# Substitutions in a minibinder against CimA

The target is the pyruvate carboxyltransferase domain of the putative (R)-citramalate synthase CimA from Methanosphaerula palustris.

Target sequence: LRFFDTTLRDGEQTPGVSLTPDQKCIIATALAAVGVDVIEAGSAAASPGDRAAIRQIANAGLGVEVCTFVRAMTGDIDAAVECGVDSVHLVVPVSDLHIQKKLRKDRATVAAMANKAVDYAKERGLIVELSGEDASRADQSFLAEVFASGVEHGADRLCFCDTVGLMTPERTALMIPPLAAIAPLSIHCHDDLGFGLATTIAALKAGASCAHVTVNGLGERAGNTPLEEVVMALERLYGYDTRIRTERLY

Starting binder sequence: MSEVFEELFRKLGLSDFFRRYNLGDFEALILIILIFRYMRRNGLSFEELTEEDVREIMRELESR

All structures and binding effects described here were computed, and none was measured.

## Helix 3 and the target surface around E228

The first mutant, I30R, was predicted to be a slightly better binder than the starting design, and it became the parent. On binder helix 3, isoleucine had only grazed target V215. Arginine lay against target V215 and N216, hydrogen-bonded to N216 and formed a salt bridge with E228, so its long, charged side chain probably suited this polar patch.

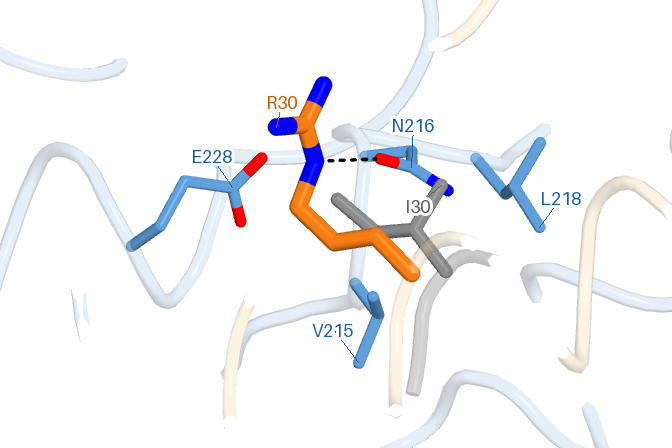
I30R, with the old side chain in gray, the new one in orange and target V215, N216, L218 and E228 in blue. Only one of the repeated predictions is pictured each time, with dashes for its possible hydrogen bonds; only those that persist from model to model count as bonds in the text.

The G24N/R37M/F46P mutant performed better than the parent in the prediction and was carried forward. M37 covered target V17 and L218 as arginine had, while the binder's loop residues N24 and P46 made no lasting contact. An uncharged side chain may suit that hydrophobic pair, but the gain could not be assigned to any one substitution.

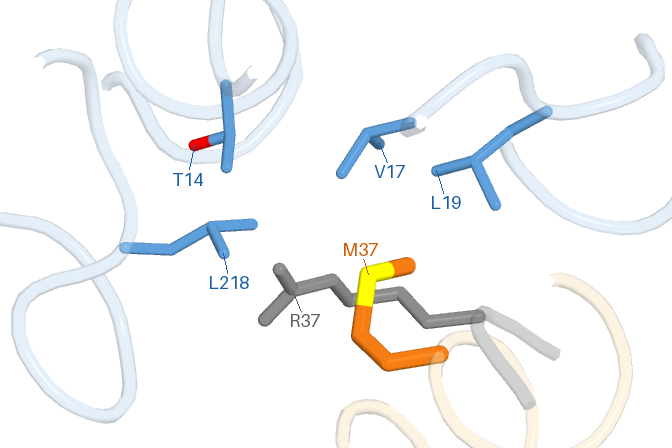
R37M beside target T14, V17, L19 and L218.

With F5L and F26W, the modelled grip was far looser, and the parent stayed. In helix 1, F5 had spanned target A30, A33 and V34, whereas leucine reached only A30, and binder L8 lost contacts too. W26 kept target L227 and E228, adding I244, L249 and a hydrogen bond to the R245 backbone. Weaker helix 1 packing may have outweighed those additions, whether the smaller leucine or the bulkier tryptophan caused it.

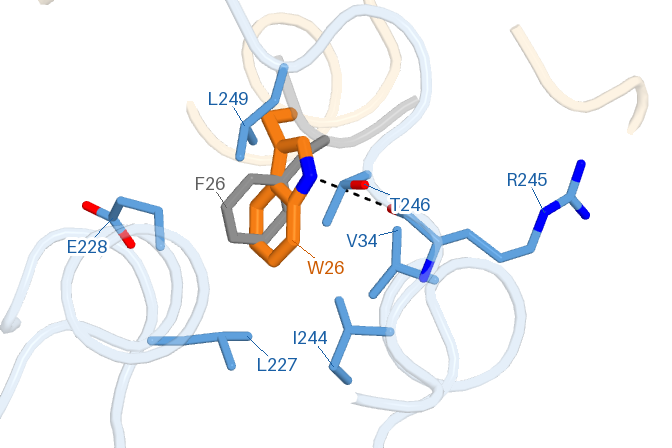
F26W among target L227, E228, I244, R245 and L249.

## Helices 1 and 3 and the binder's C-terminus

The L12M/L34H/R64Y mutant showed essentially unchanged predicted binding and was not kept. Methionine took over leucine's contact with target I26. H34 lost a marginal contact with target N216, and the terminal Y64 gave up arginine's hydrogen bond to the N216 backbone. These losses were apparently cheap, or were offset by new contacts with target R248.

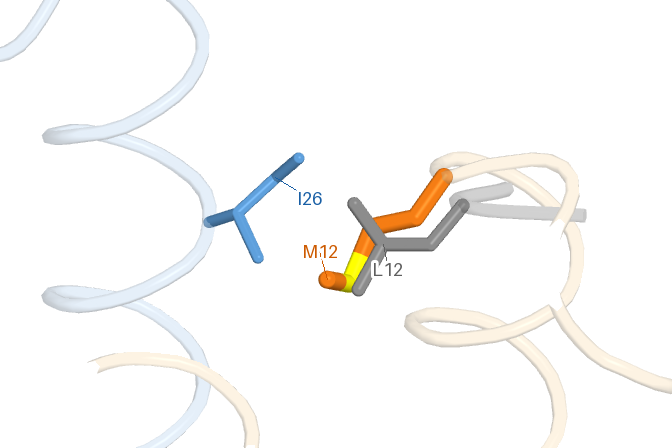
L12M next to target I26.

Combining L12W, D25K and R64Q gave a worse predicted binder, which was dropped. K25, on helix 3, formed a salt bridge with target E247 but also approached the positive R245. W12 lost hold of target I26, Q64 lost the hydrogen bond to target N216, and the whole binder shifted. Any of these changes could have outweighed the new charge pair.

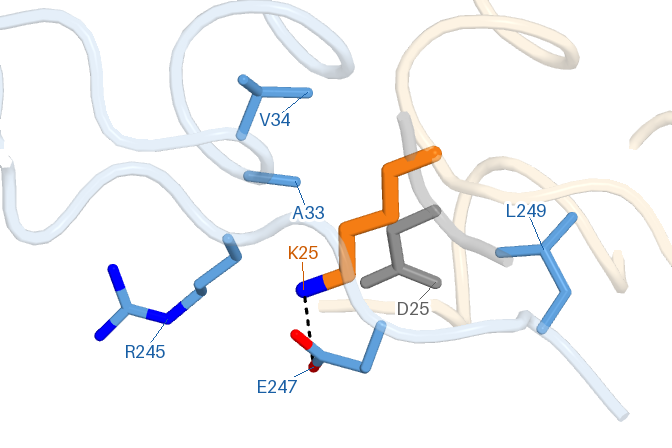
D25K near target R245, E247 and L249.

The R30Y/F36H/R64Y mutant was computed to perform on par with the parent, which was retained. Y30 still hydrogen-bonded to target N216 but lost the salt bridge to E228, which took a hydrogen bond from binder Y64 instead. H36 traded packing against target L19 and I27 for hydrogen bonding to Q23. The new polar contacts may have roughly repaid the losses.

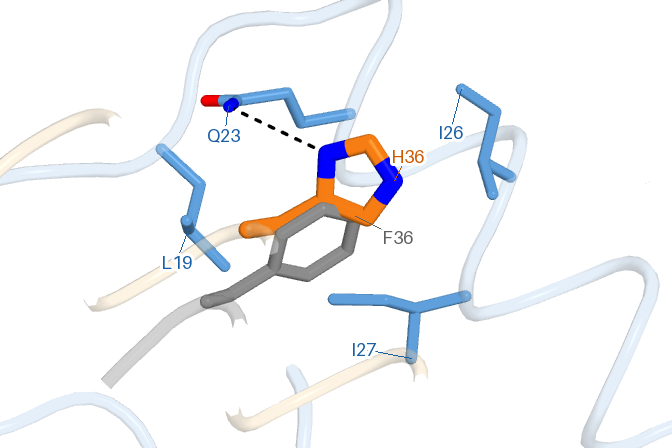
F36H with target L19, Q23, I26 and I27.

## Along the length of helix 3

F26M with R40S tightened the predicted grip, and this mutant became the parent. M26 rested on target L227 and E228 just as phenylalanine had. S40 kept arginine's hydrogen bonds to the backbone of target G16 and S18, though not its packing against S18. So similar a set of contacts did not explain the gain or show which substitution supplied it.

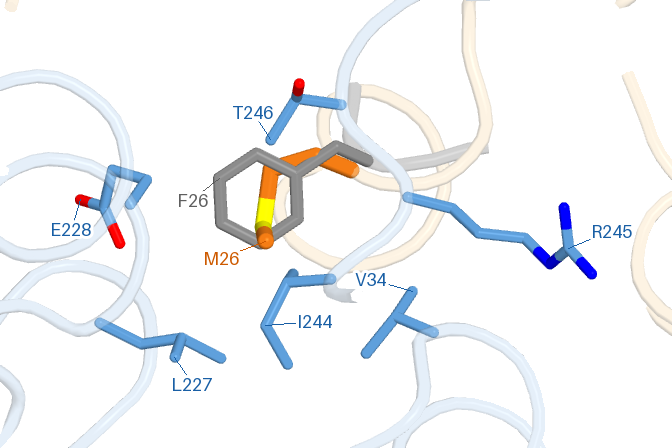
F26M beside target V34, L227, E228 and I244.

D25E alone showed slightly reduced binding in the calculation and was set aside. Aspartate had only skimmed target V34 and R245. The longer glutamate lay against target R245 and L249, with a salt bridge to R245 and a main-chain hydrogen bond to E247, but its charge also came near that of E247. Reaching further into this patch of mixed charge may bring repulsion along with attraction.

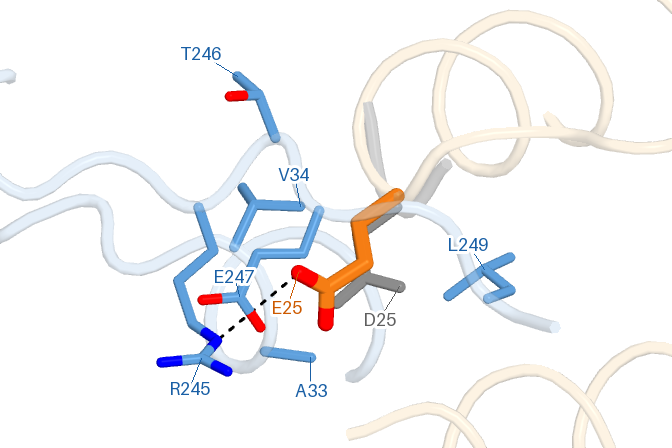
D25E near target R245, E247 and L249.

The L8R/D25L/F36H mutant was predicted to be a far worse binder and was discarded. It could not be placed reliably on the target, so its contacts were unknown. In the parent, L8 had nestled against target I26, T29 and A30, a largely nonpolar site poorly suited to a charge. Since F36H had been tolerated in another combination, L8R or D25L seemed the likelier cause.

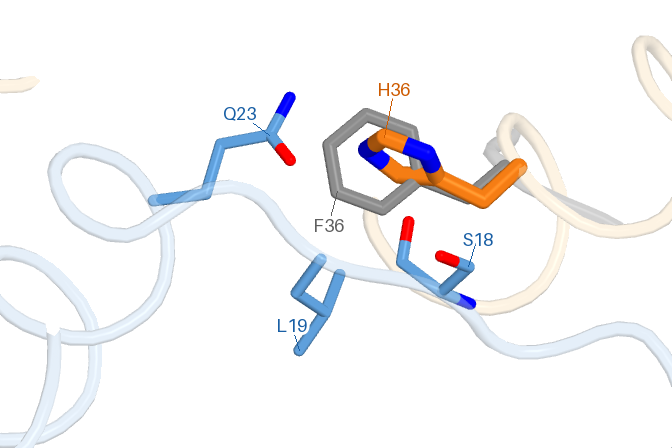
F36H near target S18, L19 and Q23, with the old binder superimposed on the new pose.

## Around target I26 and I27, and out to binder helix 4

The F9Y/K11Q/L12M mutant outperformed the parent in the model and replaced it. Y9, like the phenylalanine before it, made no stable contact, while Q11 now brushed target I26. M12 settled against I26, which leucine had only grazed in this parent, and binder I32 joined it. Fuller burial of that isoleucine plausibly helped, although L12M had brought no net gain in its earlier combination.

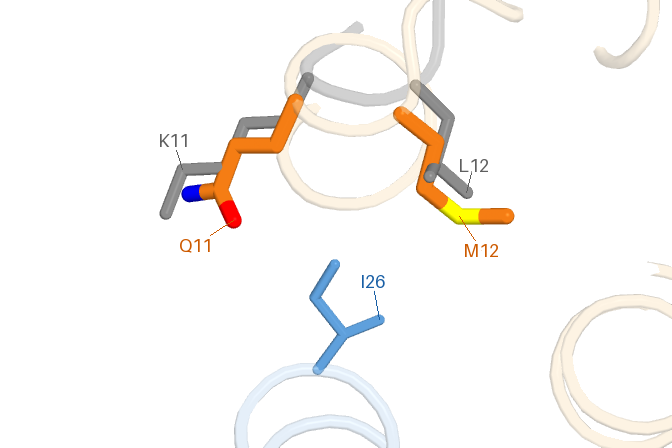
L12M and K11Q beside target I26.

With E52A, the expected grip was about as tight as before, and the substitution was not adopted. Neither side chain at this helix 4 position engaged the target, which probably explains why removing the charge mattered so little.

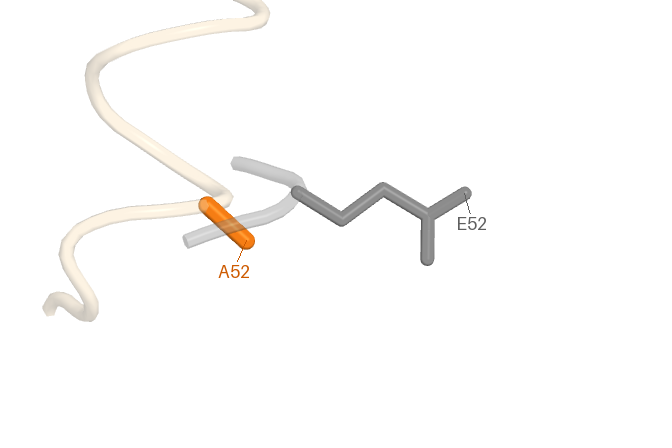
E52A, with no target residue near enough to be drawn.

The I33V mutant showed much the same predicted binding, so the parent stood. Valine, in the middle of helix 3, met target I27 and V215 just as isoleucine had. Both are branched hydrophobic residues, and the site apparently did not need the extra carbon.

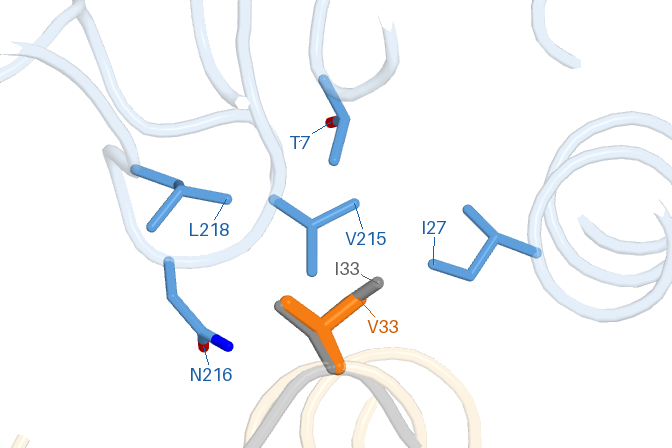
I33V among target T7, I27, V215 and L218.

## The target's loops and neighbouring helices

Together, L8A, N24S and S40Q performed worse in the prediction and were left behind. A8 lost leucine's packing against target T29 and A30 and scarcely reached I26, while S24 let go of target L249. Q40 preserved the hydrogen bonds to the target backbone and added contact with V17 and S18. The gap left under helix 1 was a likely cause, though it was not tested alone.

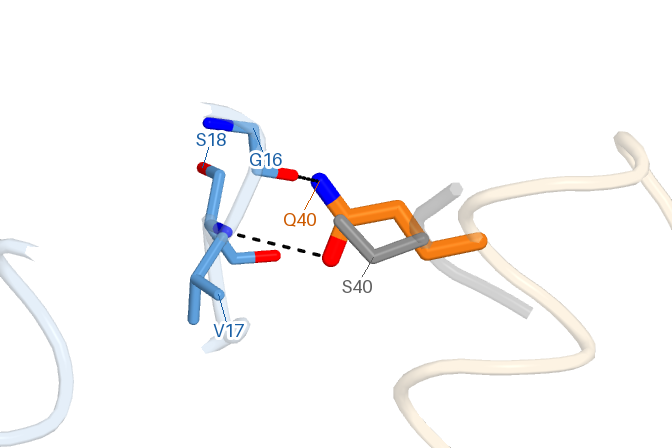
S40Q alongside target G16, V17 and S18.

The D16E/F36L mutant was modelled as about as good a binder as the parent and was not taken further. Position 16, on helix 2, stayed clear of the target. L36 held target Q23 and I27 but lost the ring's contacts with L19 and I26, suggesting that a smaller hydrophobic residue could serve here.

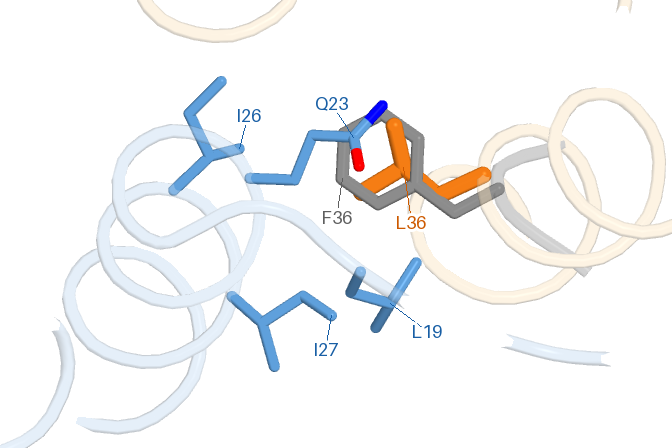
F36L facing target L19, Q23, I26 and I27.

N24S, R30I and M37Q left the computed grip no tighter or looser, and the parent remained. I30 kept its packing but lost the hydrogen bonds to target N216 and the salt bridge to E228, and Q37 only skimmed target V17 and L218. New hydrogen bonds from binder S24 to the target E247 backbone, and from binder N22 to target R248, may have compensated.

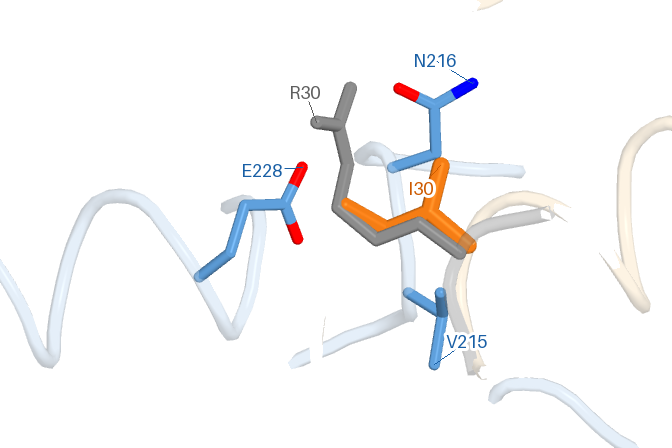
R30I beside target V215, N216 and E228.

The M26S/L29I/S40T mutant showed greatly reduced predicted binding and was rejected. S26 lost target L227 and hardly reached E228. I29 retained target A30, L31 and V215 but lost V34, and T40 bonded to the backbone of target S18 but no longer G16. Thinner hydrophobic packing at binder positions 26 and 29 was a plausible cause, though the effects could not be separated.

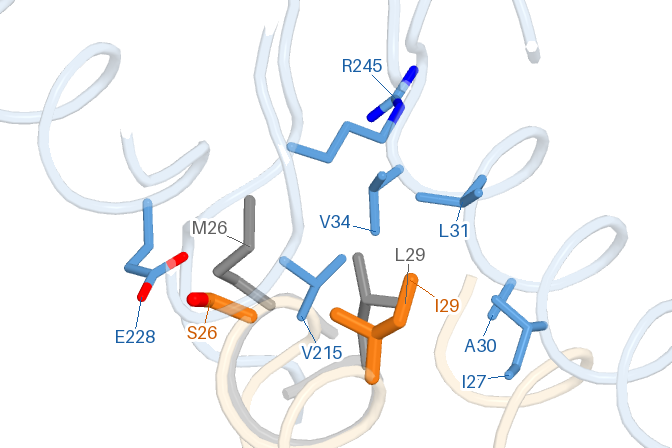
L29I and M26S with target A30, L31, V34, V215 and E228.

The M26V/M37W mutant was predicted to perform worse than the parent and was not kept. V26 left target L227 and E228 for V34, T246 and the R245 backbone. W37 added contacts with target T14 and L19, but binder F36 lost L19 and binder S40 lost its bond to target G16. Valine may have been too short, or tryptophan may have crowded its neighbours.

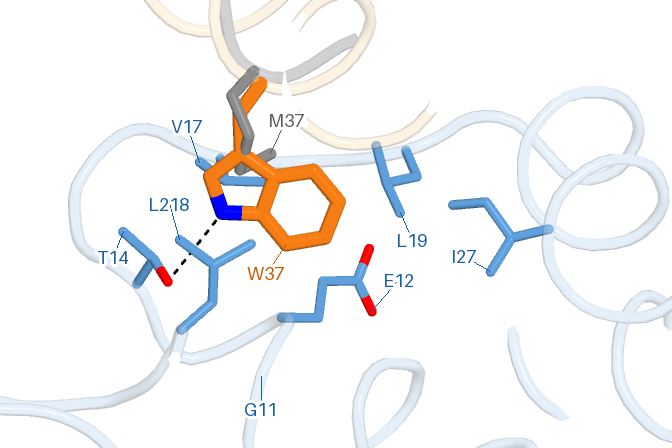
M37W among target T14, V17, L19 and L218.

## The interface as a whole

The best design came from the F9Y/K11Q/L12M step and also carried G24N, F26M, I30R, R37M, R40S and F46P. It was predicted to bind far better than the start, with a confidently modelled interface.

Final binder sequence: MSEVFEELYRQMGLSDFFRRYNLNDMEALRLIILIFMYMSRNGLSPEELTEEDVREIMRELESR

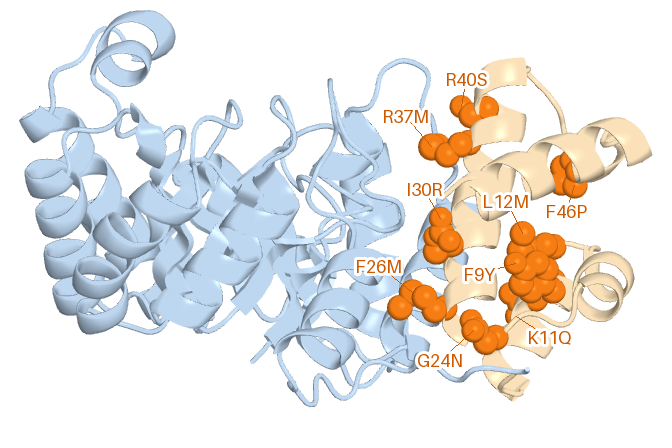
The final complex, with the target in pale blue, the binder in pale orange and side chains that differ from the start as orange spheres.

The predictions favor a hydrophobic face built from binder helices 1 and 3. On helix 1, F5, L8 and M12 covered the target helix from I26 to V34. On helix 3, L29, I32, I33 and F36 continued that face, with M26 against target L227 and E228 and M37 against target V17 and L218. Valine was tolerated at position 33, as was leucine or, in one combination, histidine at 36.

Around this core, the models favor polar partners for the target's loops. Serine at binder position 40 sufficed to bond to the backbone of target G16 and S18. Arginine at 30 offered a small, replaceable advantage beside target N216 and E228. Binder D25 paired with target R245 in the final model, and no mutant with a longer or hydrophobic residue there matched its parent.

The predictions argue against shrinking binder positions 5 and 8, putting a charge at 8, using short side chains at 26, or placing tryptophan at 12, 26 or 37, although each warning rests on combined substitutions. Added contacts at the rim generally did not make up for hydrophobic packing lost at positions 5, 8 and 26.